# Nanobody substitutions against a ClbS/DfsB family protein

The target was a ClbS/DfsB family four-helix bundle protein from Bacillaceae.

Target sequence: MARPQNKEDLIQASNDHFAELFQRIQSIPEPLRTNEFEFPGLNRSIRDLICHLHEWHLFLENWYTTGMNGEKPAMPAEGYTWRTTPDLNRSIQEKYSRTELSVGIDLVKESHERMMELIESHTNEELFTKKYYKWPGTSSLGAYFVSNTSSHYVWANKIIKKYENHLKRNKVSHKN

Starting nanobody (the binder), numbered sequentially along the chain: EVQLVESGGGLVQAGGSLRLSCVASGITSFKHLLAWYRQPPGNERDWVATILGTLIQYADSVKGRFTVSRDNAKNTLYLQMNSLEPEDTATYYCWDQRHKIWGQGTLVTVSS

Backbone model:
């Protein structure tokens, strides 16, 4: 999978993969969009995936604002390190465990829009020159956006495609 | 052309309150990172508070005393300053990160 390496490719990939994600969800019959997945994984449903994407947008917004204020953000979140990201992801799943799918969809569409606006507000140099800003460390600002938009949407698309495939197999198996 | 104009500064007694306004012209929304900074006399410009969407952050020195808010219909950012101290004396500036512009500033003087 090709990671975007410039502003134009990042915007294109993020919007394309985000649109693909929702086209895929819409292709699933509405009563089946709220089912739990039958295969293992932390994220048990479309709702879990969508809210996971949204929360990581919020983490990035926090890192960005703190860093742009001239302070060092606590990444990935207060009380966590990159090594304890699995624990953080479990807490995200729990946080949204009672959120309705329709609410989760509204949340992630709104935060996706804000991600695109932030990306648009920076030049290609600001986004993809490593160490242009101090707070991302050895990475670029653009790399953080890639990880929390385009690449993250590819991951979510793969899981929903797996669910689609399970539905096709179950539909054939239950035919009477 | 984007412009920012601060207002509401003045002389106030310690313990008093002021509300600063920052009015933006030449833009259609306040969706970007906006911030308040202040420059005490003879000192460098210090960060005070930031708003991005619903995310609001404050410097430790002003938490609990200052509140940021905005009115999107008026393209106006506010800083409510309560329990003012002489150390709050400064010229206050608003900052628009997207357009990389400062306002001209509004002076706040807190007398003891």
């Amino acid at each position: 999978m090709a990671r975007p390496q410039n502003k134009e490719d990042l915007i294109q990939a993020s919007n394309d993969h985000f649109a693909e994600l929702f086209q895929r969800i819409q292709s699933i019959p509405e009563p089946l969009r709220t089912n739990e997945f039958e295969f293992p994984g932390l994220n048990r449903s479309i709702r879990d995936l969508i809210c996971h994407l949204h929360e990581w947008h919020l983490f990035l917004e926090n890192w960005y604002t703190t860093g742009m204020n001239g302070e060092k953000p606590a990444m990935p979140a207060e009380g966590y390190t990159w090594r304890t990201t699995p624990d953080l992801n479990r807490s995200i799943q729990e946080k949204y465990s009672r959120t309705e799918l329709s609410v989760g969809i509204d949340l992630v569409k709104e935060s996706h829009e804000r991600m695109m606006e932030l990306i648009e507000s920076h030049t290609n140099e600001e986004l993809f020159t490593k160490k242009y800003y101090k707070w991302p460390g050895t990475s670029s600002l653009g790399a953080y956006f890639v990880s929390n938009t385009s690449s993250h949407y590819v991951w979510a698309n793969k899981i929903i495609k797996k669910y689609e495939n399970h539905l096709k197999r179950n539909k054939v198996s239950h035919k009477n | 052309e984007v412009q920012l104009v601060e207002s509401g500064g003045g002389l106030v007694q310690a313990g008093g309150s002021l509300r600063l306004s920052c009015v933006a012209s030449g833009i259609t929304s306040f969706k970007h990172l906006l911030a308040w900074y202040r420059q005490p006399p003879g000192n460098e410009r210090d960060w005070v508070a930031t708003i991005l969407g619903t995310l609001i952050q404050y410097a430790d020195s002003v938490k609990g005393r200052f509140t940021v808010s905005r009115d999107n219909a008026k393209n106006t950012l506010y800083l409510q300053m309560n329990s003012l101290e002489p150390e709050d004396t400064a010229t206050y500036y608003c900052w628009d990160q997207r357009h990389k512009i400062w306002g001209q500033g509004t002076l706040v003087t807190v007398s003891s």

All structures and effects on binding described here came from computation, not from experiment.

## Trial 1: R98K

The binder's R98, in CDR3, packed against target S121 and was replaced with lysine. Predicted affinity increased, and the variant became the baseline. K98 lay against the same serine, so the contacts did not explain the gain.

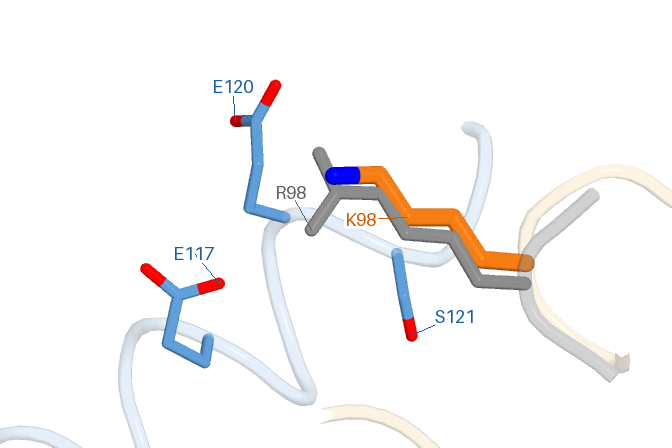
R98K near target E117, E120 and S121, with the old side chain gray, the new one orange and target residues blue. The close-ups each come from a single predicted structure, whose polar contacts are dashed; the text goes by what most predictions agree on, which may be fewer bonds.

## Trial 2: L33F and L55P

In CDR1, the binder's L33 packed against target Y64, T65 and M68, while L55 in CDR2 covered target E61, N62 and T65. Changing them to phenylalanine and proline gave a large predicted loss. No reliable binding arrangement emerged. The ring may have fitted poorly, or proline may have distorted CDR2, but this trial could not separate the two.

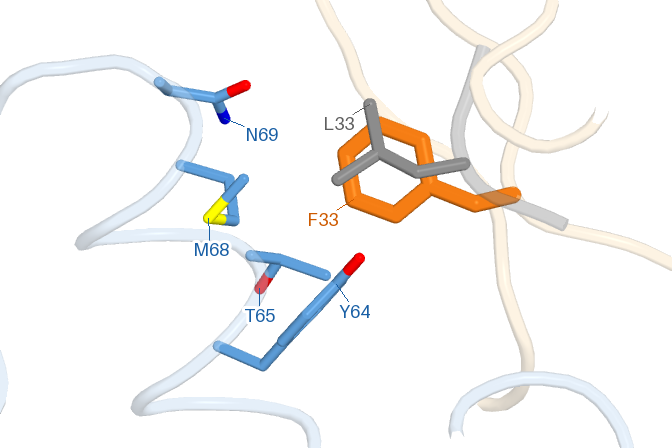
L33F with target Y64, T65, M68 and N69.

## Trial 3: L33W and Q57R

Tryptophan replaced the binder's L33, the leucine against target Y64, T65 and M68. Arginine replaced Q57 in CDR2, which hydrogen-bonded to target T65, T66 and N69. The pair came out far behind in the prediction, and the binder could not be placed with confidence. Either larger side chain might have crowded this helical surface.

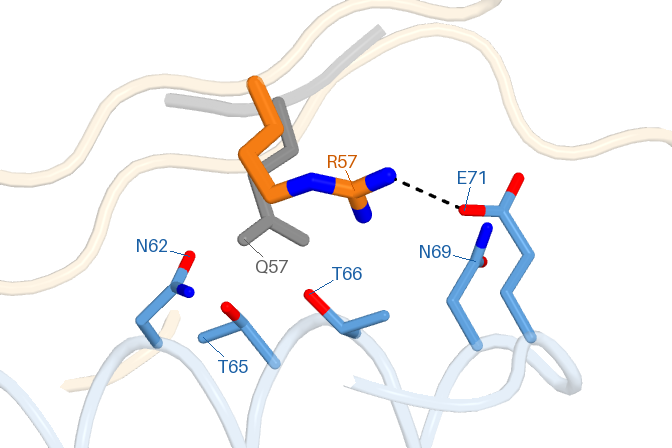
Q57R with target N62, T65, T66, N69 and E71.

## Trial 4: T50N

The binder's T50, in CDR2, packed on target T65 and hydrogen-bonded to N69. Asparagine here was predicted to be very harmful. N50 only grazed those residues, and the binder's framework residue W47 also lost its hydrogen bond to N69. New polar contacts from CDR3 apparently could not make up for these and other losses in this baseline.

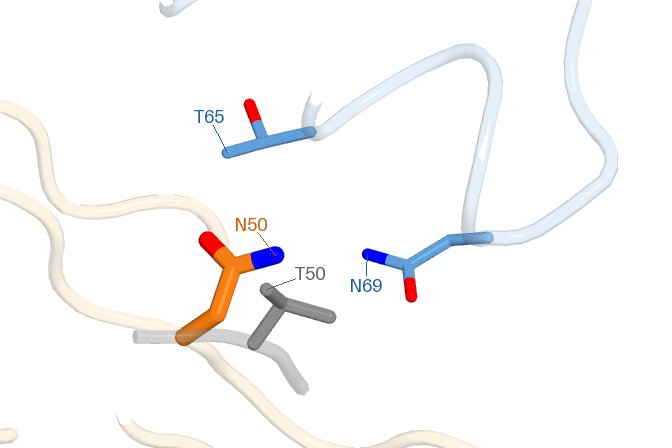
T50N with target T65 and N69.

## Trial 5: S29T

The binder's S29, in CDR1, had no consistent contact with the target. Threonine left predicted affinity essentially unchanged, and the baseline stood. T29 made no lasting contact either, which probably explained the tolerance. A salt bridge appeared between binder K31 and target E117 without evident benefit.

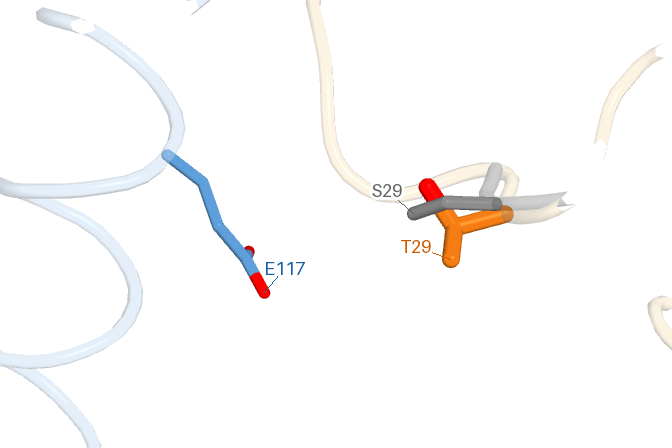
S29T with target E117.

## Trial 6: Q57R and K98R

Arginine replaced both the binder's Q57, hydrogen-bonded to target T65, T66 and N69, and its K98, which rested on target S121. The variant ranked level with the baseline and was not kept. R57 hydrogen-bonded to target N62, T65 and T66, and R98 formed a salt bridge with E117. Losses elsewhere, including the packing of binder L33 on target M68, may have offset these contacts.

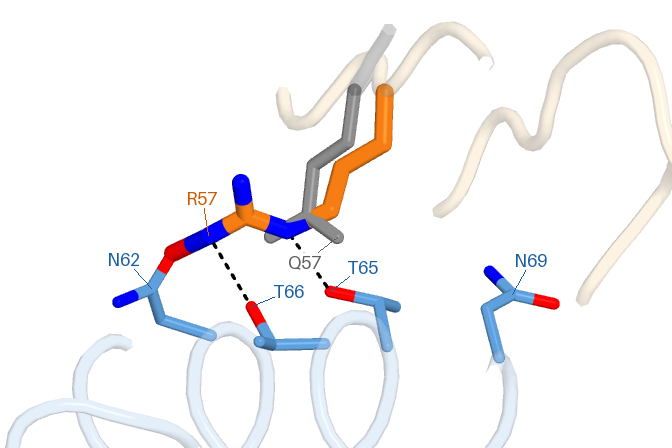
Q57R with target N62, T65, T66 and N69.

## Trial 7: Q57R

The binder's Q57, with its hydrogen bonds to target T65, T66 and N69, was now changed to arginine alone. This was predicted to be harmless but no improvement, so the baseline stayed. R57 hydrogen-bonded to target N62 instead, suggesting that the glutamine's network was dispensable. The result also pointed to L33W as the likelier cause of the loss in trial 3.

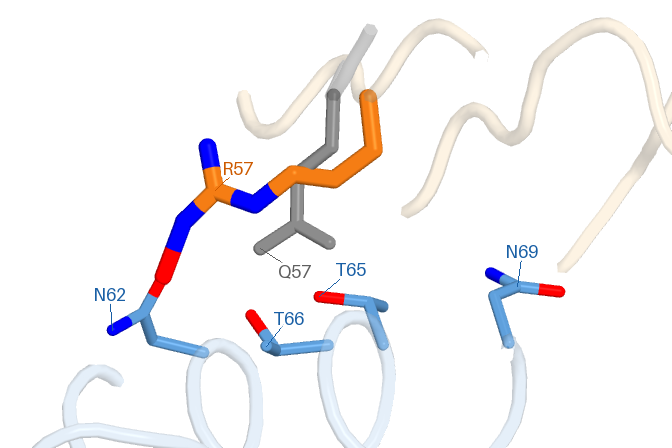
Q57R on its own, with target N62, T65, T66 and N69.

## Trial 8: L33F

Phenylalanine alone replaced the binder's L33 against target Y64, T65 and M68. Predicted affinity decreased. F33 reached the same residues, but binder L52 lost its packing on Y64, so the rigid ring may have disturbed its neighbor. The loss was milder than in trial 2, implying that L55P had added harm there.

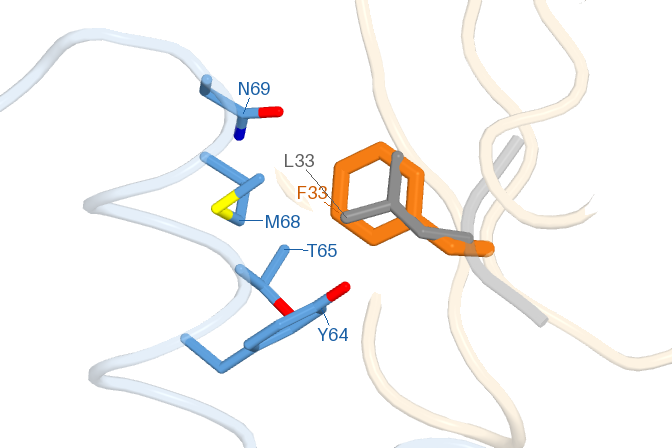
L33F on its own, with target Y64, T65, M68 and N69.

## Trial 9: K31F and T50N

The binder's K31, in CDR1, packed on target E117 and became phenylalanine. T50, which touched target T65 and hydrogen-bonded to N69, became asparagine. Together they gave a predicted gain, and both entered the baseline.

F31 packed against target E61, R114, E117 and L118, and its backbone hydrogen-bonded to E117. N50 hydrogen-bonded to the backbone of target T65, while binder Q57 lost its hydrogen bonds to T66. Since T50N alone had ranked far lower, phenylalanine probably drove the gain, though it was not tested without N50. Charged side chains have nonpolar stems, and these could have joined L118 in seating the ring.

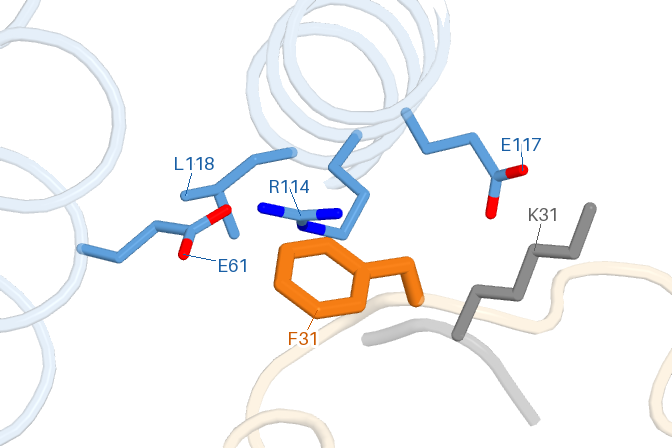
K31F with target E61, R114, E117 and L118.

## Trial 10: F30Y and L52P

Tyrosine replaced the binder's F30, a CDR1 residue that only brushed target E117. Proline replaced L52 in CDR2, which packed on target E61, Y64, T65 and L118. The variant ranked far lower and had no dependable modelled position. Proline was the stronger suspect, since it removed a well-packed leucine and would restrict the backbone, but neither substitution was tested alone.

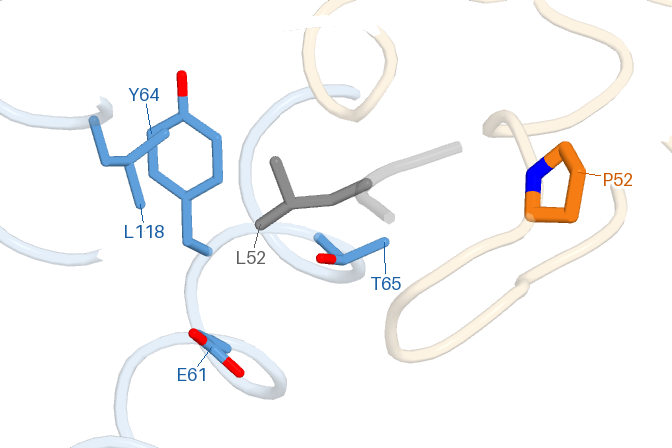
L52P laid onto the earlier design's pose, with target E61, Y64, T65 and L118.

## Trial 11: I56T and Q57S

In CDR2, the binder's I56 made no persistent target contact, and Q57 by now simply packed on target T65 and T66. Threonine and serine in their places came out ahead in the prediction and were carried forward. T56 lightly touched T65, and S57 hydrogen-bonded to its backbone. A short polar side chain may have suited this close approach to the helix, although the credit belonged to the pair. The gain came despite binder D60 now lying near the like-charged target E71.

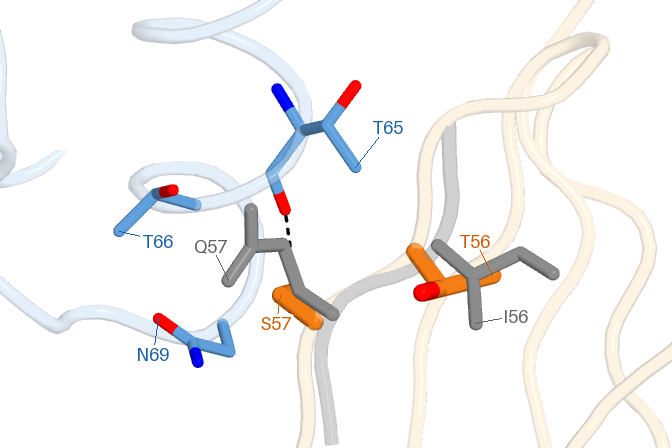
I56T and Q57S with target T65, T66 and N69.

## Trial 12: F31Y

The binder's F31, seated among target E61, R114, E117 and L118, gained a hydroxyl by becoming tyrosine. The prediction showed no appreciable change, and F31 was retained. Y31 hydrogen-bonded to E61 and still packed on R114 and E117, but lost L118 and the backbone bond to E117. The new polar contact seemed roughly to balance what was given up.

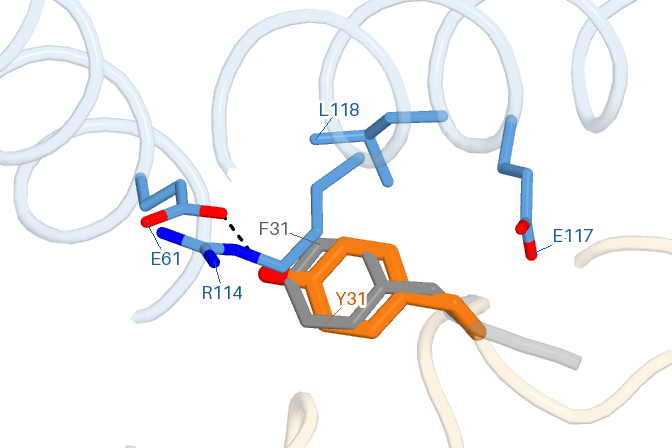
F31Y with target E61, R114, E117 and L118.

## Trial 13: F30E and N50R

Glutamate replaced the binder's F30, at the fringe of target E117, and arginine replaced N50, which hydrogen-bonded to the backbone of target T65. A large predicted loss followed, with no trustworthy model of the complex. E30 might have repelled E117 or unsettled CDR1, and R50 might have been too long for its site. Their effects could not be told apart.

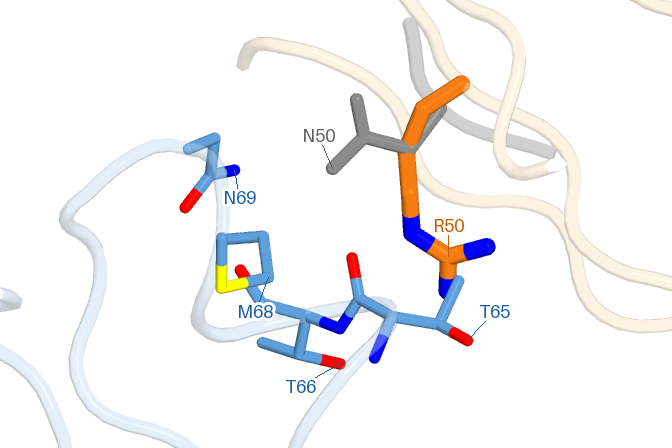
N50R laid onto the earlier design's pose, with target T65, T66, M68 and N69.

## Trial 14: F31I and H32F

The binder's F31, against target E61, R114, E117 and L118, became isoleucine. Its neighbor H32, in marginal contact with target L118 and S121, became phenylalanine. Predicted affinity fell sharply. The binder shifted, leaving I31 on target E113 and E117 and F32 on E117, while N50 lost its bond to target T65. A ring one position along apparently could not stand in for F31, though either substitution could have caused the shift.

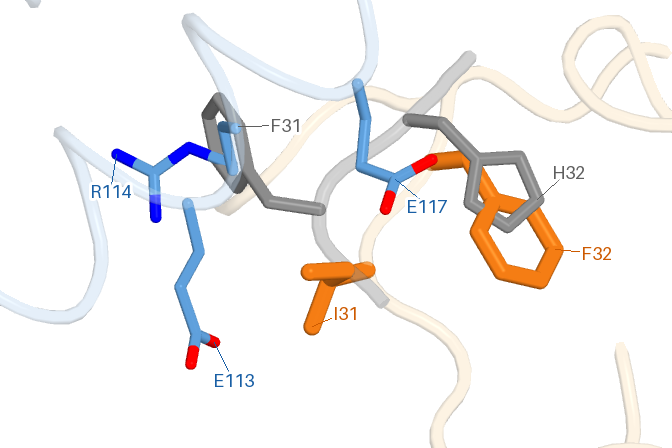
F31I and H32F with target E113, R114 and E117, the old binder laid onto the new pose.

## Trial 15: F31N

Asparagine replaced the binder's F31 in its site between target E61, R114, E117 and L118. The variant ranked lower and was set aside. N31 packed only on E117, probably because a small polar side chain could not cover the surface that an aromatic ring had.

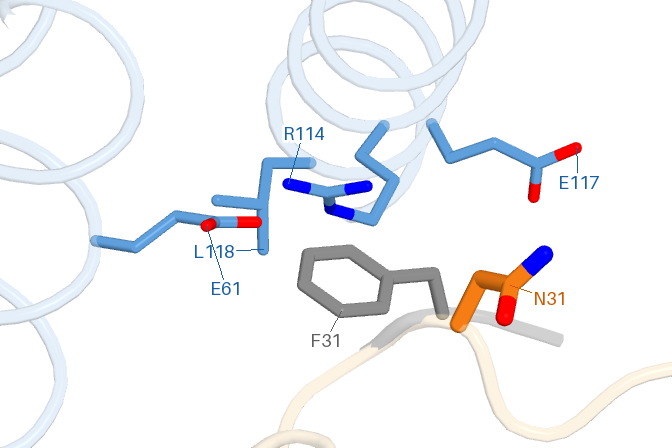
F31N with target E61, R114, E117 and L118.

## The final design

The best design was the baseline from trial 11, carrying K31F, T50N, I56T, Q57S and R98K. It came out far ahead of the starting nanobody in the prediction, with a confidently modelled interface.

Final sequence: EVQLVESGGGLVQAGGSLRLSCVASGITSFFHLLAWYRQPPGNERDWVANILGTLTSYADSVKGRFTVSRDNAKNTLYLQMNSLEPEDTATYYCWDQKHKIWGQGTLVTVSS

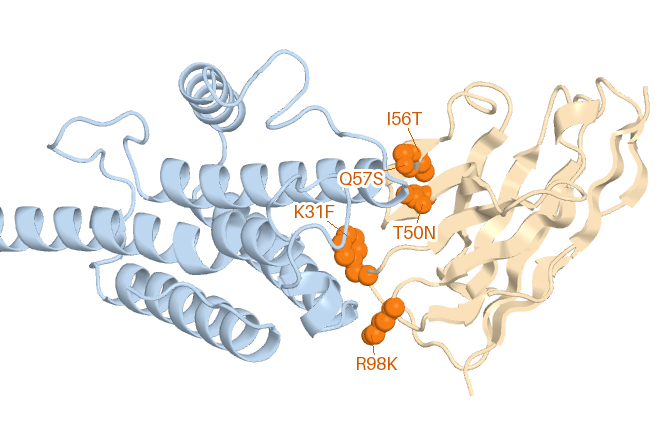
The final complex, with the target pale blue, the binder pale orange and side chains that differ from the start as orange spheres.

## What the target wants

The predictions favored an aromatic ring at binder position 31, phenylalanine or tyrosine, against the target surface around R114 and E117. Leucines at binder positions 33, 52 and 55 supplied the other main packing, together covering target E61, N62, Y64, T65, M68 and L118.

Near the backbone of target T65, the favored design used compact hydrogen-bonding residues: N50, predicted to be acceptable with F31 but harmful with K31, and S57, introduced with T56. At the edges, binder W47 packed on target N69, Q97 on H122 and K98 on S121, while K100 formed a salt bridge with E126.

The predictions disfavored aromatic bulk at binder position 33 and asparagine at 31. Prolines at 52 or 55, arginine at 50, and replacements at 30 or 32 also call for caution, although each appeared only within an unfavorable pair. New salt bridges did not by themselves signal higher predicted affinity.